Interviewer: Which surface of the target does the binder cover?

Designer: A mostly helical face of a coiled coil domain-containing protein from a Saprospirales bacterium, mainly along its last helix and terminal leucine. No experimental measurements stand behind this: structures and binding effects alike are computed predictions.

Interviewer: The target sequence is: MDRDEFKSKAKKQINELFDRIEELEKKQEEVKHTADKKYEEQLKKLKEEKSMLKKRYEELEDVAEERWDEARDAFNKSADSFQKGFNELASIVRL

The starting binder, a nanobody, is: QVQLVESGGGLVQAGGSLRLSCTASGRTSGINALAWFRQAPGKERDRVSAIFPYDDSTWYHDSVKGRFTISRDNAKNTVYLQMNSLKPEDTAVYYCAAAVEISSRWGDLKTYWGQGTQVTVSS

Here is the predicted structure of the unmutated complex.
């Protein structure tokens, strides 16, 4: 996958993420009686990871060719961590 | 597909202890949460405790906090509920539940349930 294709897919992934978080927050307001404290703690962590993922994406746009693999791997690692955190948040709401 | 099988229920006197087990089989790599629920006759199914494999964090309903402990053995795909200082109010059918990824889309989960195991606490 070339750099431009990777950047395009990464941006689409980030945009989908914003939509999914908004959807999940709306669903949590509707149920109100789930583990609210656990949810709030996890949501706070997820918002911090969101900021890190955005930073890693911005690094992809500015990185020199010889450091591309390192920047790509850092973004992928951050995206994977965020996805696991999002799935945990979703499971708190579902269960 | 994930299958969940509970065991360890029974009859116990108030103040006693029981340990429930739930073993998962099938496509267990996608499990994002494991939980215990309980349902007493004529009541809704209530969440008792949960454990989240990503970070092993836990949650407990206030009515069981300090008395019940959830844990898991990842190698055996098993979650446990250690129930101490049991009260008659803990009498219920206890169900194991798992939230499992069903696609690569973020947050696309399905809940799987076990058959339940009866816990009866006599006064």
């Amino acid at each position: 996958m070339d750099r431009d294709e990777f950047k395009s897919k990464a941006k689409k992934q980030i945009n989908e993420l914003f939509d999914r978080i908004e959807e999940l927050e709306k669903k949590q307001e509707e149920v109100k009686h789930t583990a609210d404290k656990k949810y709030e703690e996890q949501l706070k962590k997820l918002k911090e990871e969101k900021s890190m993922l955005k930073k890693r994406y911005e690094e992809l746009e500015d990185v020199a060719e010889e450091r591309w693999d390192e920047a790509r791997d850092a973004f992928n690692k951050s995206a994977d961590s965020f996805q696991k955190g999002f799935n945990e948040l979703a499971s708190i709401v579902r269960l | 597909q994930v299958q969940l099988v509970e065991s360890g229920g029974g009859l116990v006197q108030a103040g006693g202890s029981l340990r429930l087990s739930c073993t998962a089989s099938g496509r267990t790599s996608g499990i994002n949460a494991l939980a215990w629920f309980r349902q007493a006759p004529g009541k809704e199914r209530d969440r008792v405790s949960a454990i989240f494999p990503y970070d092993d964090s836990t949650w407990y309903h206030d009515s069981v906090k300090g008395r019940f402990t959830i844990s898991r053995d990842n190698a055996k795909n098993t979650v446990y509920l250690q129930m101490n200082s049991l009260k008659p109010e803990d009498t219920a059918v206890y169900y194991c539940a798992a939230a499992v990824e069903i696609s690569s889309r973020w947050g696309d989960l399905k809940t799987y349930w076990g058959q339940g195991t009866q816990v009866t606490v006599s006064s």

How are the designs compared?

Designer: Each changes the best binder so far, the parent, and is judged against it. Numbering is sequential along each chain, without any antibody scheme.

Interviewer: Take F52L, Y54D and A97F. In CDR2, Phe52 rests against target Lys38, Glu88 and Ile92, while Tyr54 hydrogen-bonds to target Ser81 and covers Lys84 and Gly85. CDR3's Ala97 grazes target Leu95. Do they affect binding at all?

Designer: Yes, predicted binding is much weaker, and no reliable pose emerges. Losing two aromatic rings may strip the interface, but the three effects can't be separated.

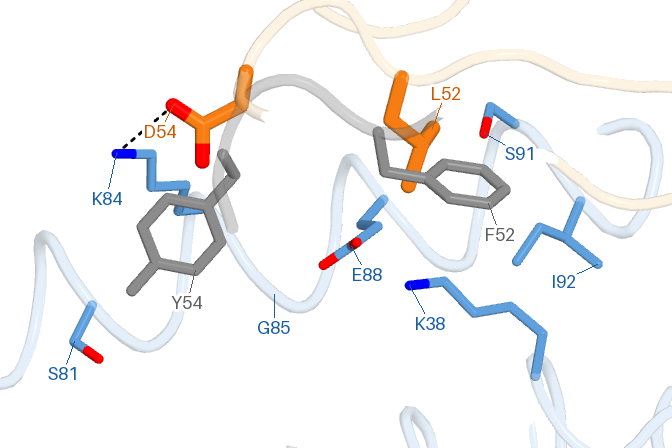
F52L and Y54D near target Lys38, Ser81, Glu88 and Ile92, with old side chains gray, new ones orange and target residues blue. Dashes in these pictures mark polar contacts in a single prediction; the discussion ignores those that don't recur across predictions.

Interviewer: Ala35, in CDR1, just brushes target Leu95. Which way does A35D move binding?

Designer: Sharply downward in the prediction, with no dependable placement. A carboxylate is probably costly to bury beside a leucine.

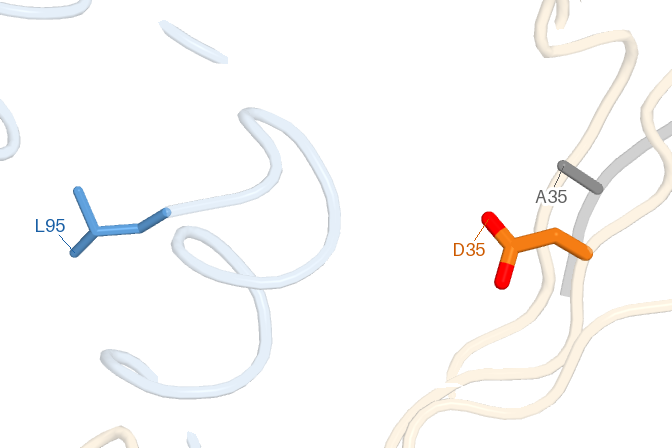
A35D beside target Leu95.

Interviewer: Consider Y54R, D55G and E101D. Tyr54 bonds to target Ser81, Asp55 sits near the like-charged target Glu88, and CDR3's Glu101 hydrogen-bonds to target Asn87. How does the bound state respond?

Designer: It is predicted to be destabilised. Arg54 keeps the tyrosine's contacts and adds a salt bridge to target Glu49, Asp101 keeps its bond, and Gly55 has no lasting contact. Binder Asn32 gains target Asn87, while binder Thr111 leaves target Leu95. These contacts don't readily explain the loss.

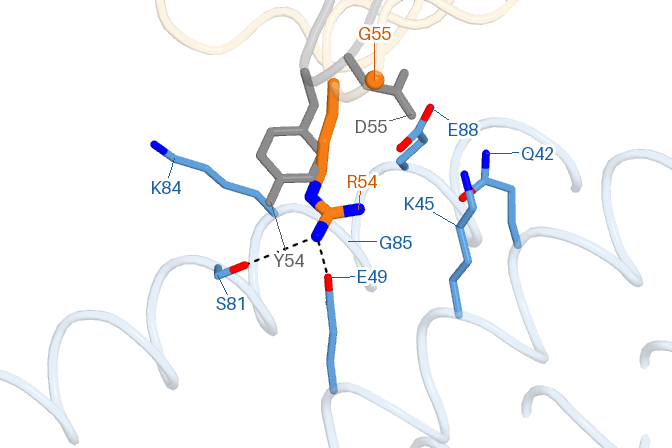
Y54R and D55G near target Glu49, Ser81 and Glu88.

Interviewer: CDR3's Gly107 makes a backbone hydrogen bond to target Asn87. What is the net effect of G107A?

Designer: A predicted loss. Ala107 keeps the bond and meets target Phe86, and binder Leu109 settles against target Arg94. Since contacts grow, I suspect the loop needs glycine's small size or backbone freedom.

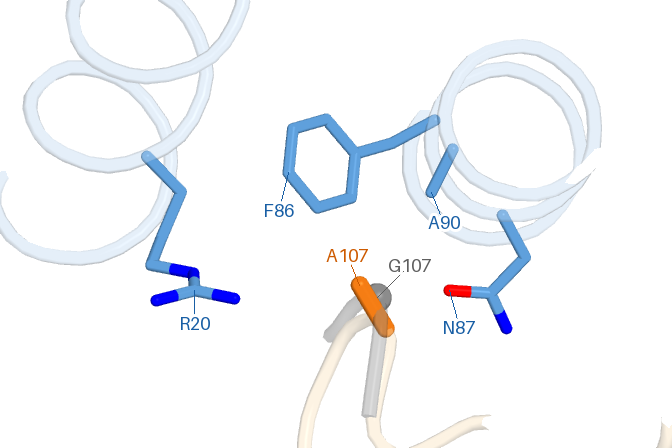
G107A near target Phe86 and Asn87.

Interviewer: What about F52L, D108L and K110R? Phe52 lies against target Ile92 and its neighbours. In CDR3, Asp108 has no stable contact and Lys110 skims target Arg94. Do they matter?

Designer: Yes, they greatly weaken modelled binding, leaving the pose uncertain. Leucine may cover the patch less well than a flat ring, though the other changes could contribute.

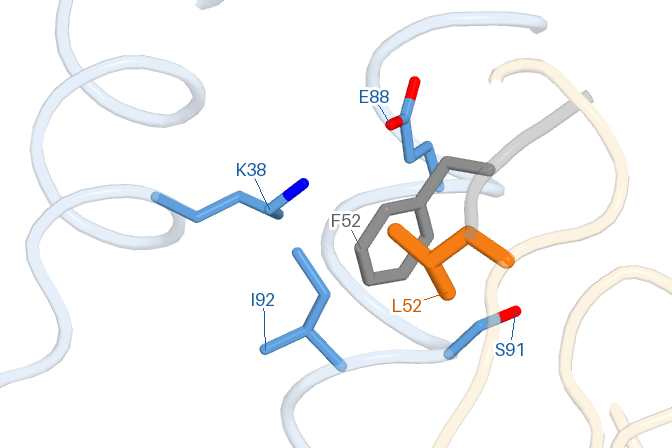
F52L near target Lys38, Glu88 and Ile92.

Interviewer: Now A33I, F52N and R105T. CDR1's Ala33 lightly touches target Ser91 and Leu95, Phe52 contacts target Ile92, and CDR3's Arg105 is near the similarly positive target Arg20. Which direction?

Designer: Steeply down, by prediction, without a trustworthy pose. Crowding at 33 or lost hydrophobic contact at 52 could outweigh any relief of repulsion.

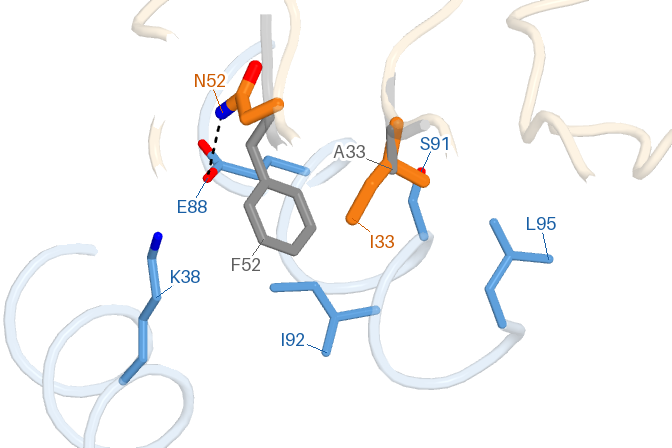
F52N and A33I near target Ser91, Ile92 and Leu95.

Interviewer: Ser104, in CDR3, hardly reaches target Gln83. What does S104L do to the bound state?

Designer: It destabilises the modelled complex. Leu104 bonds to target Gln83 through its backbone and binder Trp59 gains target Thr34, but binder Tyr54 slips off target Gly85. The leucine finds no packing partner, so its bulk may only nudge the pose.

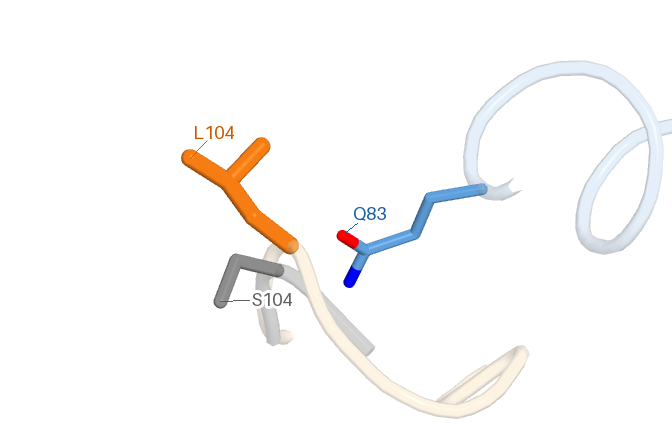
S104L near target Gln83, with the old binder laid onto the new pose.

Interviewer: Take R105S, W106T and T111S, all in CDR3. Arg105 neighbours target Arg20. Trp106 lies against target Leu17, Phe82, Gln83 and Phe86, with hydrogen bonds to Gln83 and, by backbone, Arg20. Thr111 contacts target Leu95. The net effect?

Designer: A large predicted loss, with no settled pose. Removing the tryptophan's broad surface is a plausible cause in this parent, but it isn't isolated.

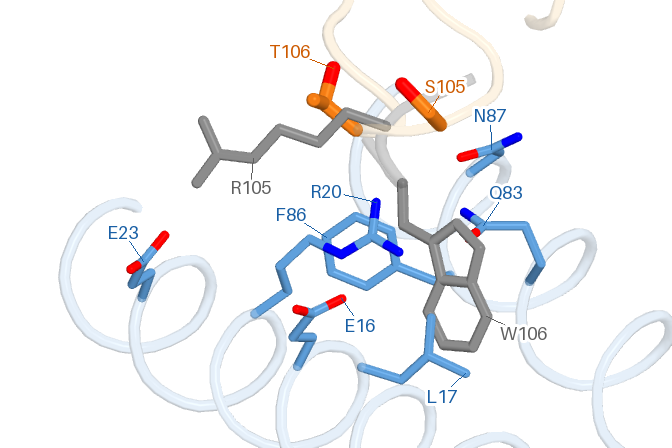
W106T and R105S near target Leu17, Arg20, Gln83 and Phe86.

Interviewer: Does A33R do anything, given how lightly Ala33 touches target Ser91 and Leu95?

Designer: Yes, expected binding is far weaker, and the binder can't be placed reliably. There is probably little room here, which would also fit the isoleucine design.

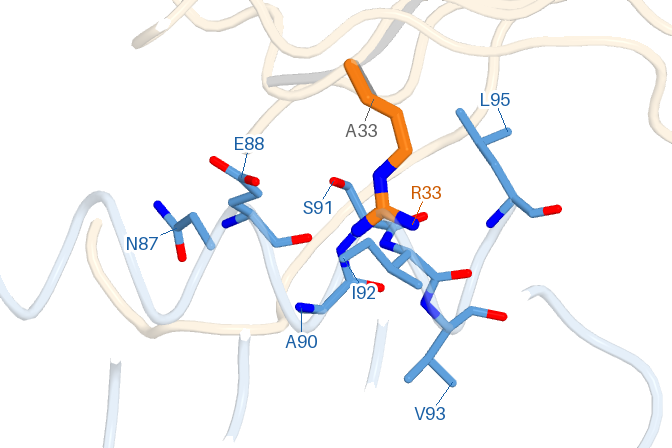
A33R near target Ser91 and Leu95, with the variant laid onto the parent's pose.

Interviewer: Consider F52T, W59I and A97F. Phe52 covers target Ile92, CDR2's Trp59 rests on target Ala35, and Ala97 borders target Leu95. Up or down?

Designer: Far down in the prediction, with no convincing pose. Two rings disappear and another arrives where space may be short; any of these could be responsible.

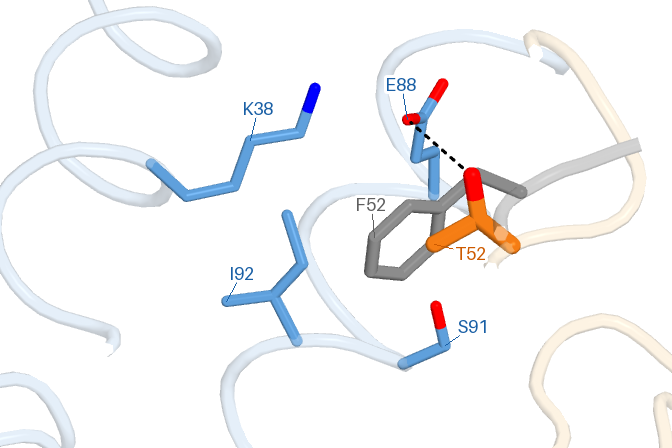
F52T near target Lys38, Glu88 and Ile92.

Interviewer: Asp55 sits close to target Glu88, both negative. How does D55N affect the bound state?

Designer: It is computed to be less stable. Asn55 only grazes target Gln42 and Glu88. Removing the repulsion doesn't pay, perhaps because the aspartate also benefits from nearby target lysines.

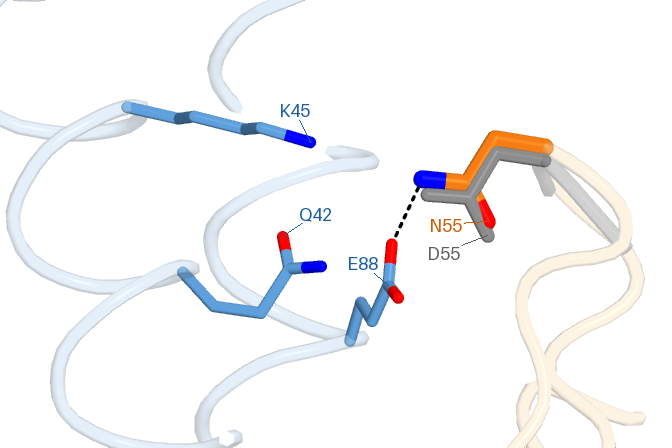
D55N near target Gln42, Lys45 and Glu88.

Interviewer: Back to Gly107 and its backbone bond to target Asn87. What is the net result of G107L?

Designer: A loss in predicted binding. Leu107 contacts target Arg20 and Phe86, and binder Leu109 gains target Arg94, but the backbone bond goes. Binder Tyr54 loses target Ser81 and Gly85, and binder Ser57 its bond to target Glu88. The side chain seems to shift the whole binder.

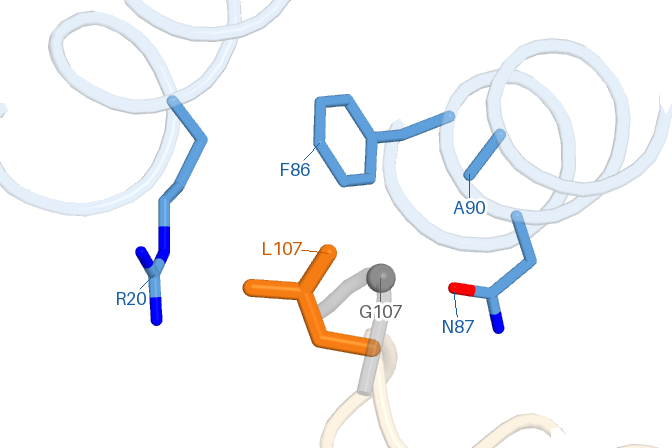
G107L near target Arg20, Phe86 and Asn87.

Interviewer: Does F52I alone matter, replacing the ring against target Lys38, Glu88 and Ile92?

Designer: Yes, it weakens predicted binding, and the pose becomes doubtful. Isoleucine is hydrophobic too, so the ring's size and shape probably count.

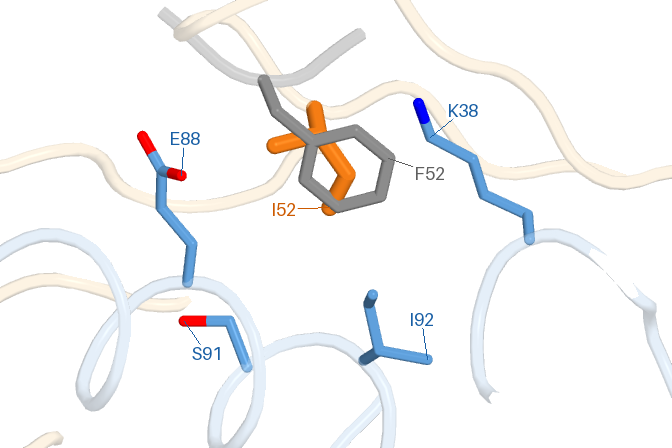
F52I near target Lys38, Glu88 and Ile92.

Interviewer: And which way does binding go with G107E, at the glycine bonded to target Asn87?

Designer: Downward in the model, with no secure pose. Like alanine and leucine, glutamate may take space or flexibility that the loop needs.

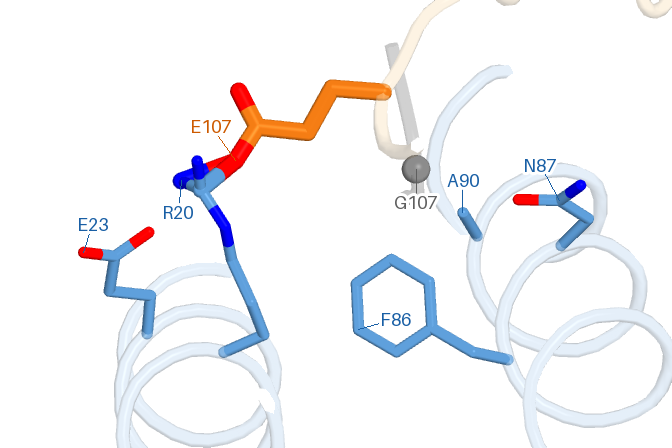
G107E near target Arg20, Glu23 and Asn87.

Interviewer: CDR3's Ala99 sits against target Ser91 and Leu95. What does A99V do to the bound state?

Designer: It is predicted to stabilise it, so this design becomes the parent. Val99 keeps both contacts. Binder Ala35 and Phe52 now press on target Leu95, and binder Trp59 on target Thr34, while binder Leu109 leaves target Ser91 and binder Thr111 leaves Leu95. Valine's extra methyls probably tighten the pocket around that terminal leucine.

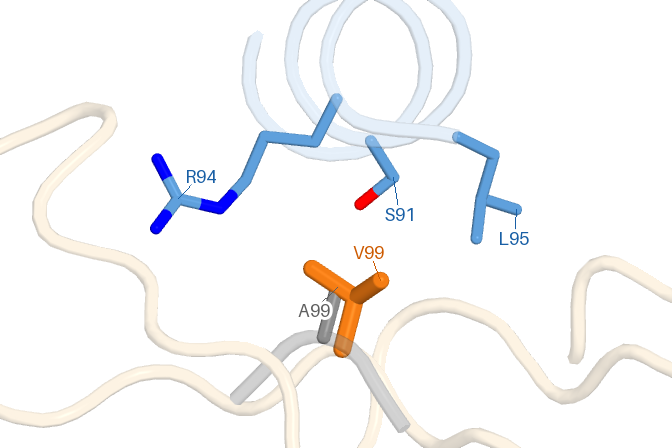
A99V near target Ser91, Arg94 and Leu95.

Interviewer: Phe52 now reaches target Leu95 as well as Lys38, Glu88 and Ile92. What is the net effect of F52I in this parent?

Designer: A large predicted loss, without a reliable pose. A branched side chain presumably can't span that patch as the ring does.

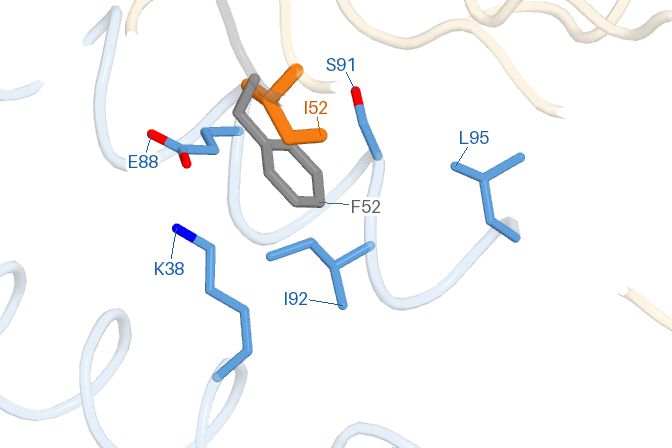
F52I near target Lys38, Glu88, Ile92 and Leu95.

Interviewer: CDR3's Leu109 lies against target Ala90 and Arg94, with a backbone bond to the arginine. Does L109G do anything?

Designer: Yes, it strengthens predicted binding and is carried forward. Gly109 keeps the bond, binder Val99 gains target Arg94, and binder Trp59 gains target Lys38. Binder Glu101 loses its bond to target Asn87, and binder Trp106 comes off target Phe82. Dropping the side chain may let the binder settle differently.

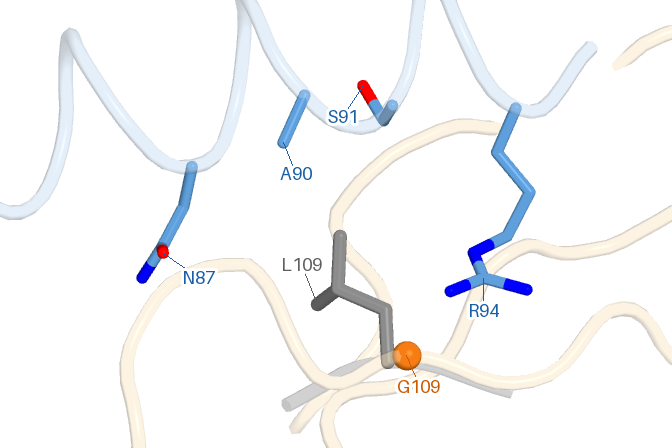
L109G near target Ala90 and Arg94.

Interviewer: Take T58D, W106Y and K110Q. CDR2's Thr58 skims target Lys38, Trp106 now only grazes target Phe86, and Lys110 brushes target Arg94. Which direction?

Designer: Upward in the prediction, making this the parent. Asp58 and Gln110 touch the same partners just as lightly, and Tyr106 holds no lasting contact, so contacts explain little. Adding negative charge near target Lys38 and removing positive charge near target Arg94 might help, but no single change can be credited.

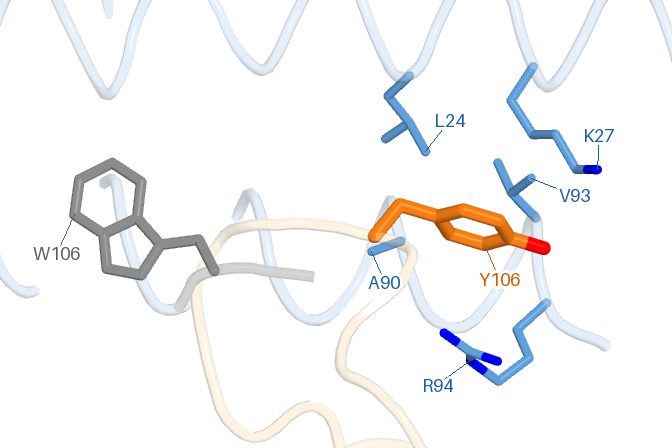
W106Y with target Leu24, Lys27 and Arg94, the old binder laid onto the new pose.

Interviewer: Consider D58T, Y106K and G109L. Asp58 grazes target Lys38, Tyr106 has no steady partner, and Gly109 bonds to target Arg94. How does the bound state fare?

Designer: It is essentially unaltered in the prediction, so the parent stays. Thr58 still grazes target Lys38. Lys106 contacts target Gln83 and bonds by backbone to Arg20, Leu109 keeps the bond and adds target Ala90, and binder Phe52 gains target Ser91. Gains and costs may cancel.

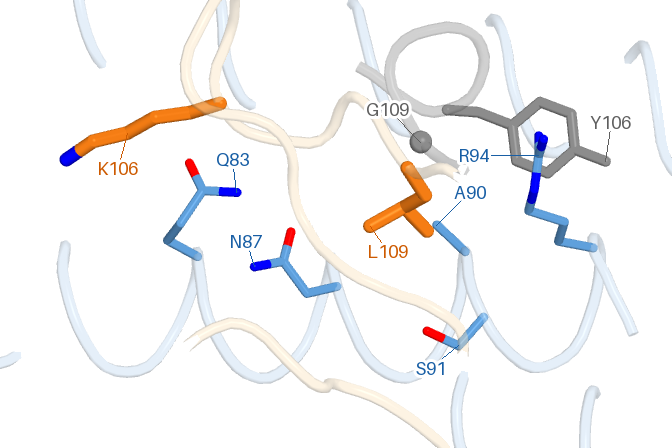
Y106K and G109L near target Gln83, Ala90 and Arg94, with the old binder laid onto the new pose.

Interviewer: Which design is best overall?

Designer: The one carrying T58D, A99V, W106Y, L109G and K110Q. It is predicted to bind far better than the start, with moderate confidence in its interface. Its sequence is: QVQLVESGGGLVQAGGSLRLSCTASGRTSGINALAWFRQAPGKERDRVSAIFPYDDSDWYHDSVKGRFTISRDNAKNTVYLQMNSLKPEDTAVYYCAAVVEISSRYGDGQTYWGQGTQVTVSS

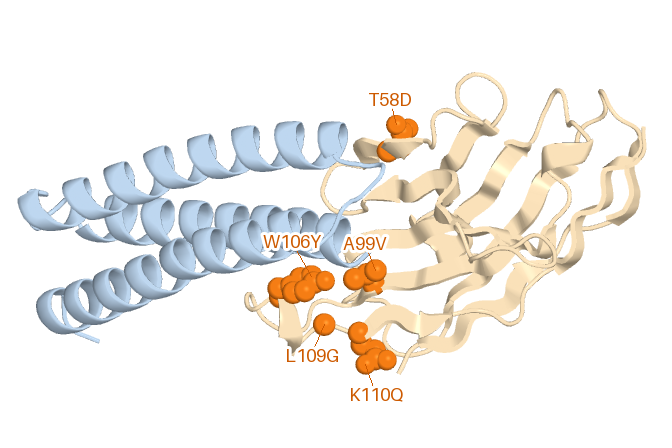
The whole final complex, target pale blue and binder pale orange, with side chains that differ from the start as orange spheres.

Interviewer: So what does this target want from a binder?

Designer: The predictions favor a snug pocket for target Leu95, formed by binder Ala35, Phe37, Arg47 and Val99, with Arg47 bonding to its backbone and to target His33. They favor phenylalanine at binder 52, against target Lys38, Glu88 and Ile92. Nearby, binder Tyr54 covers target Lys84 and Gly85, and binder Trp59 covers target Thr34, Ala35 and Lys38, though neither ring is changed alone.

Polar support comes from binder Ser57, bonding to target Lys38 and Glu88, and binder Asp55, which forms a salt bridge with target Lys45 in the final model. In CDR3 they favor glycine at 107 and a backbone bond from 109 to target Arg94, for which glycine suffices.

They disfavor bulk at binder 33, negative charge at 35, leucine at 104, neutralising Asp55, and giving up the ring at 52, even for another hydrophobic side chain.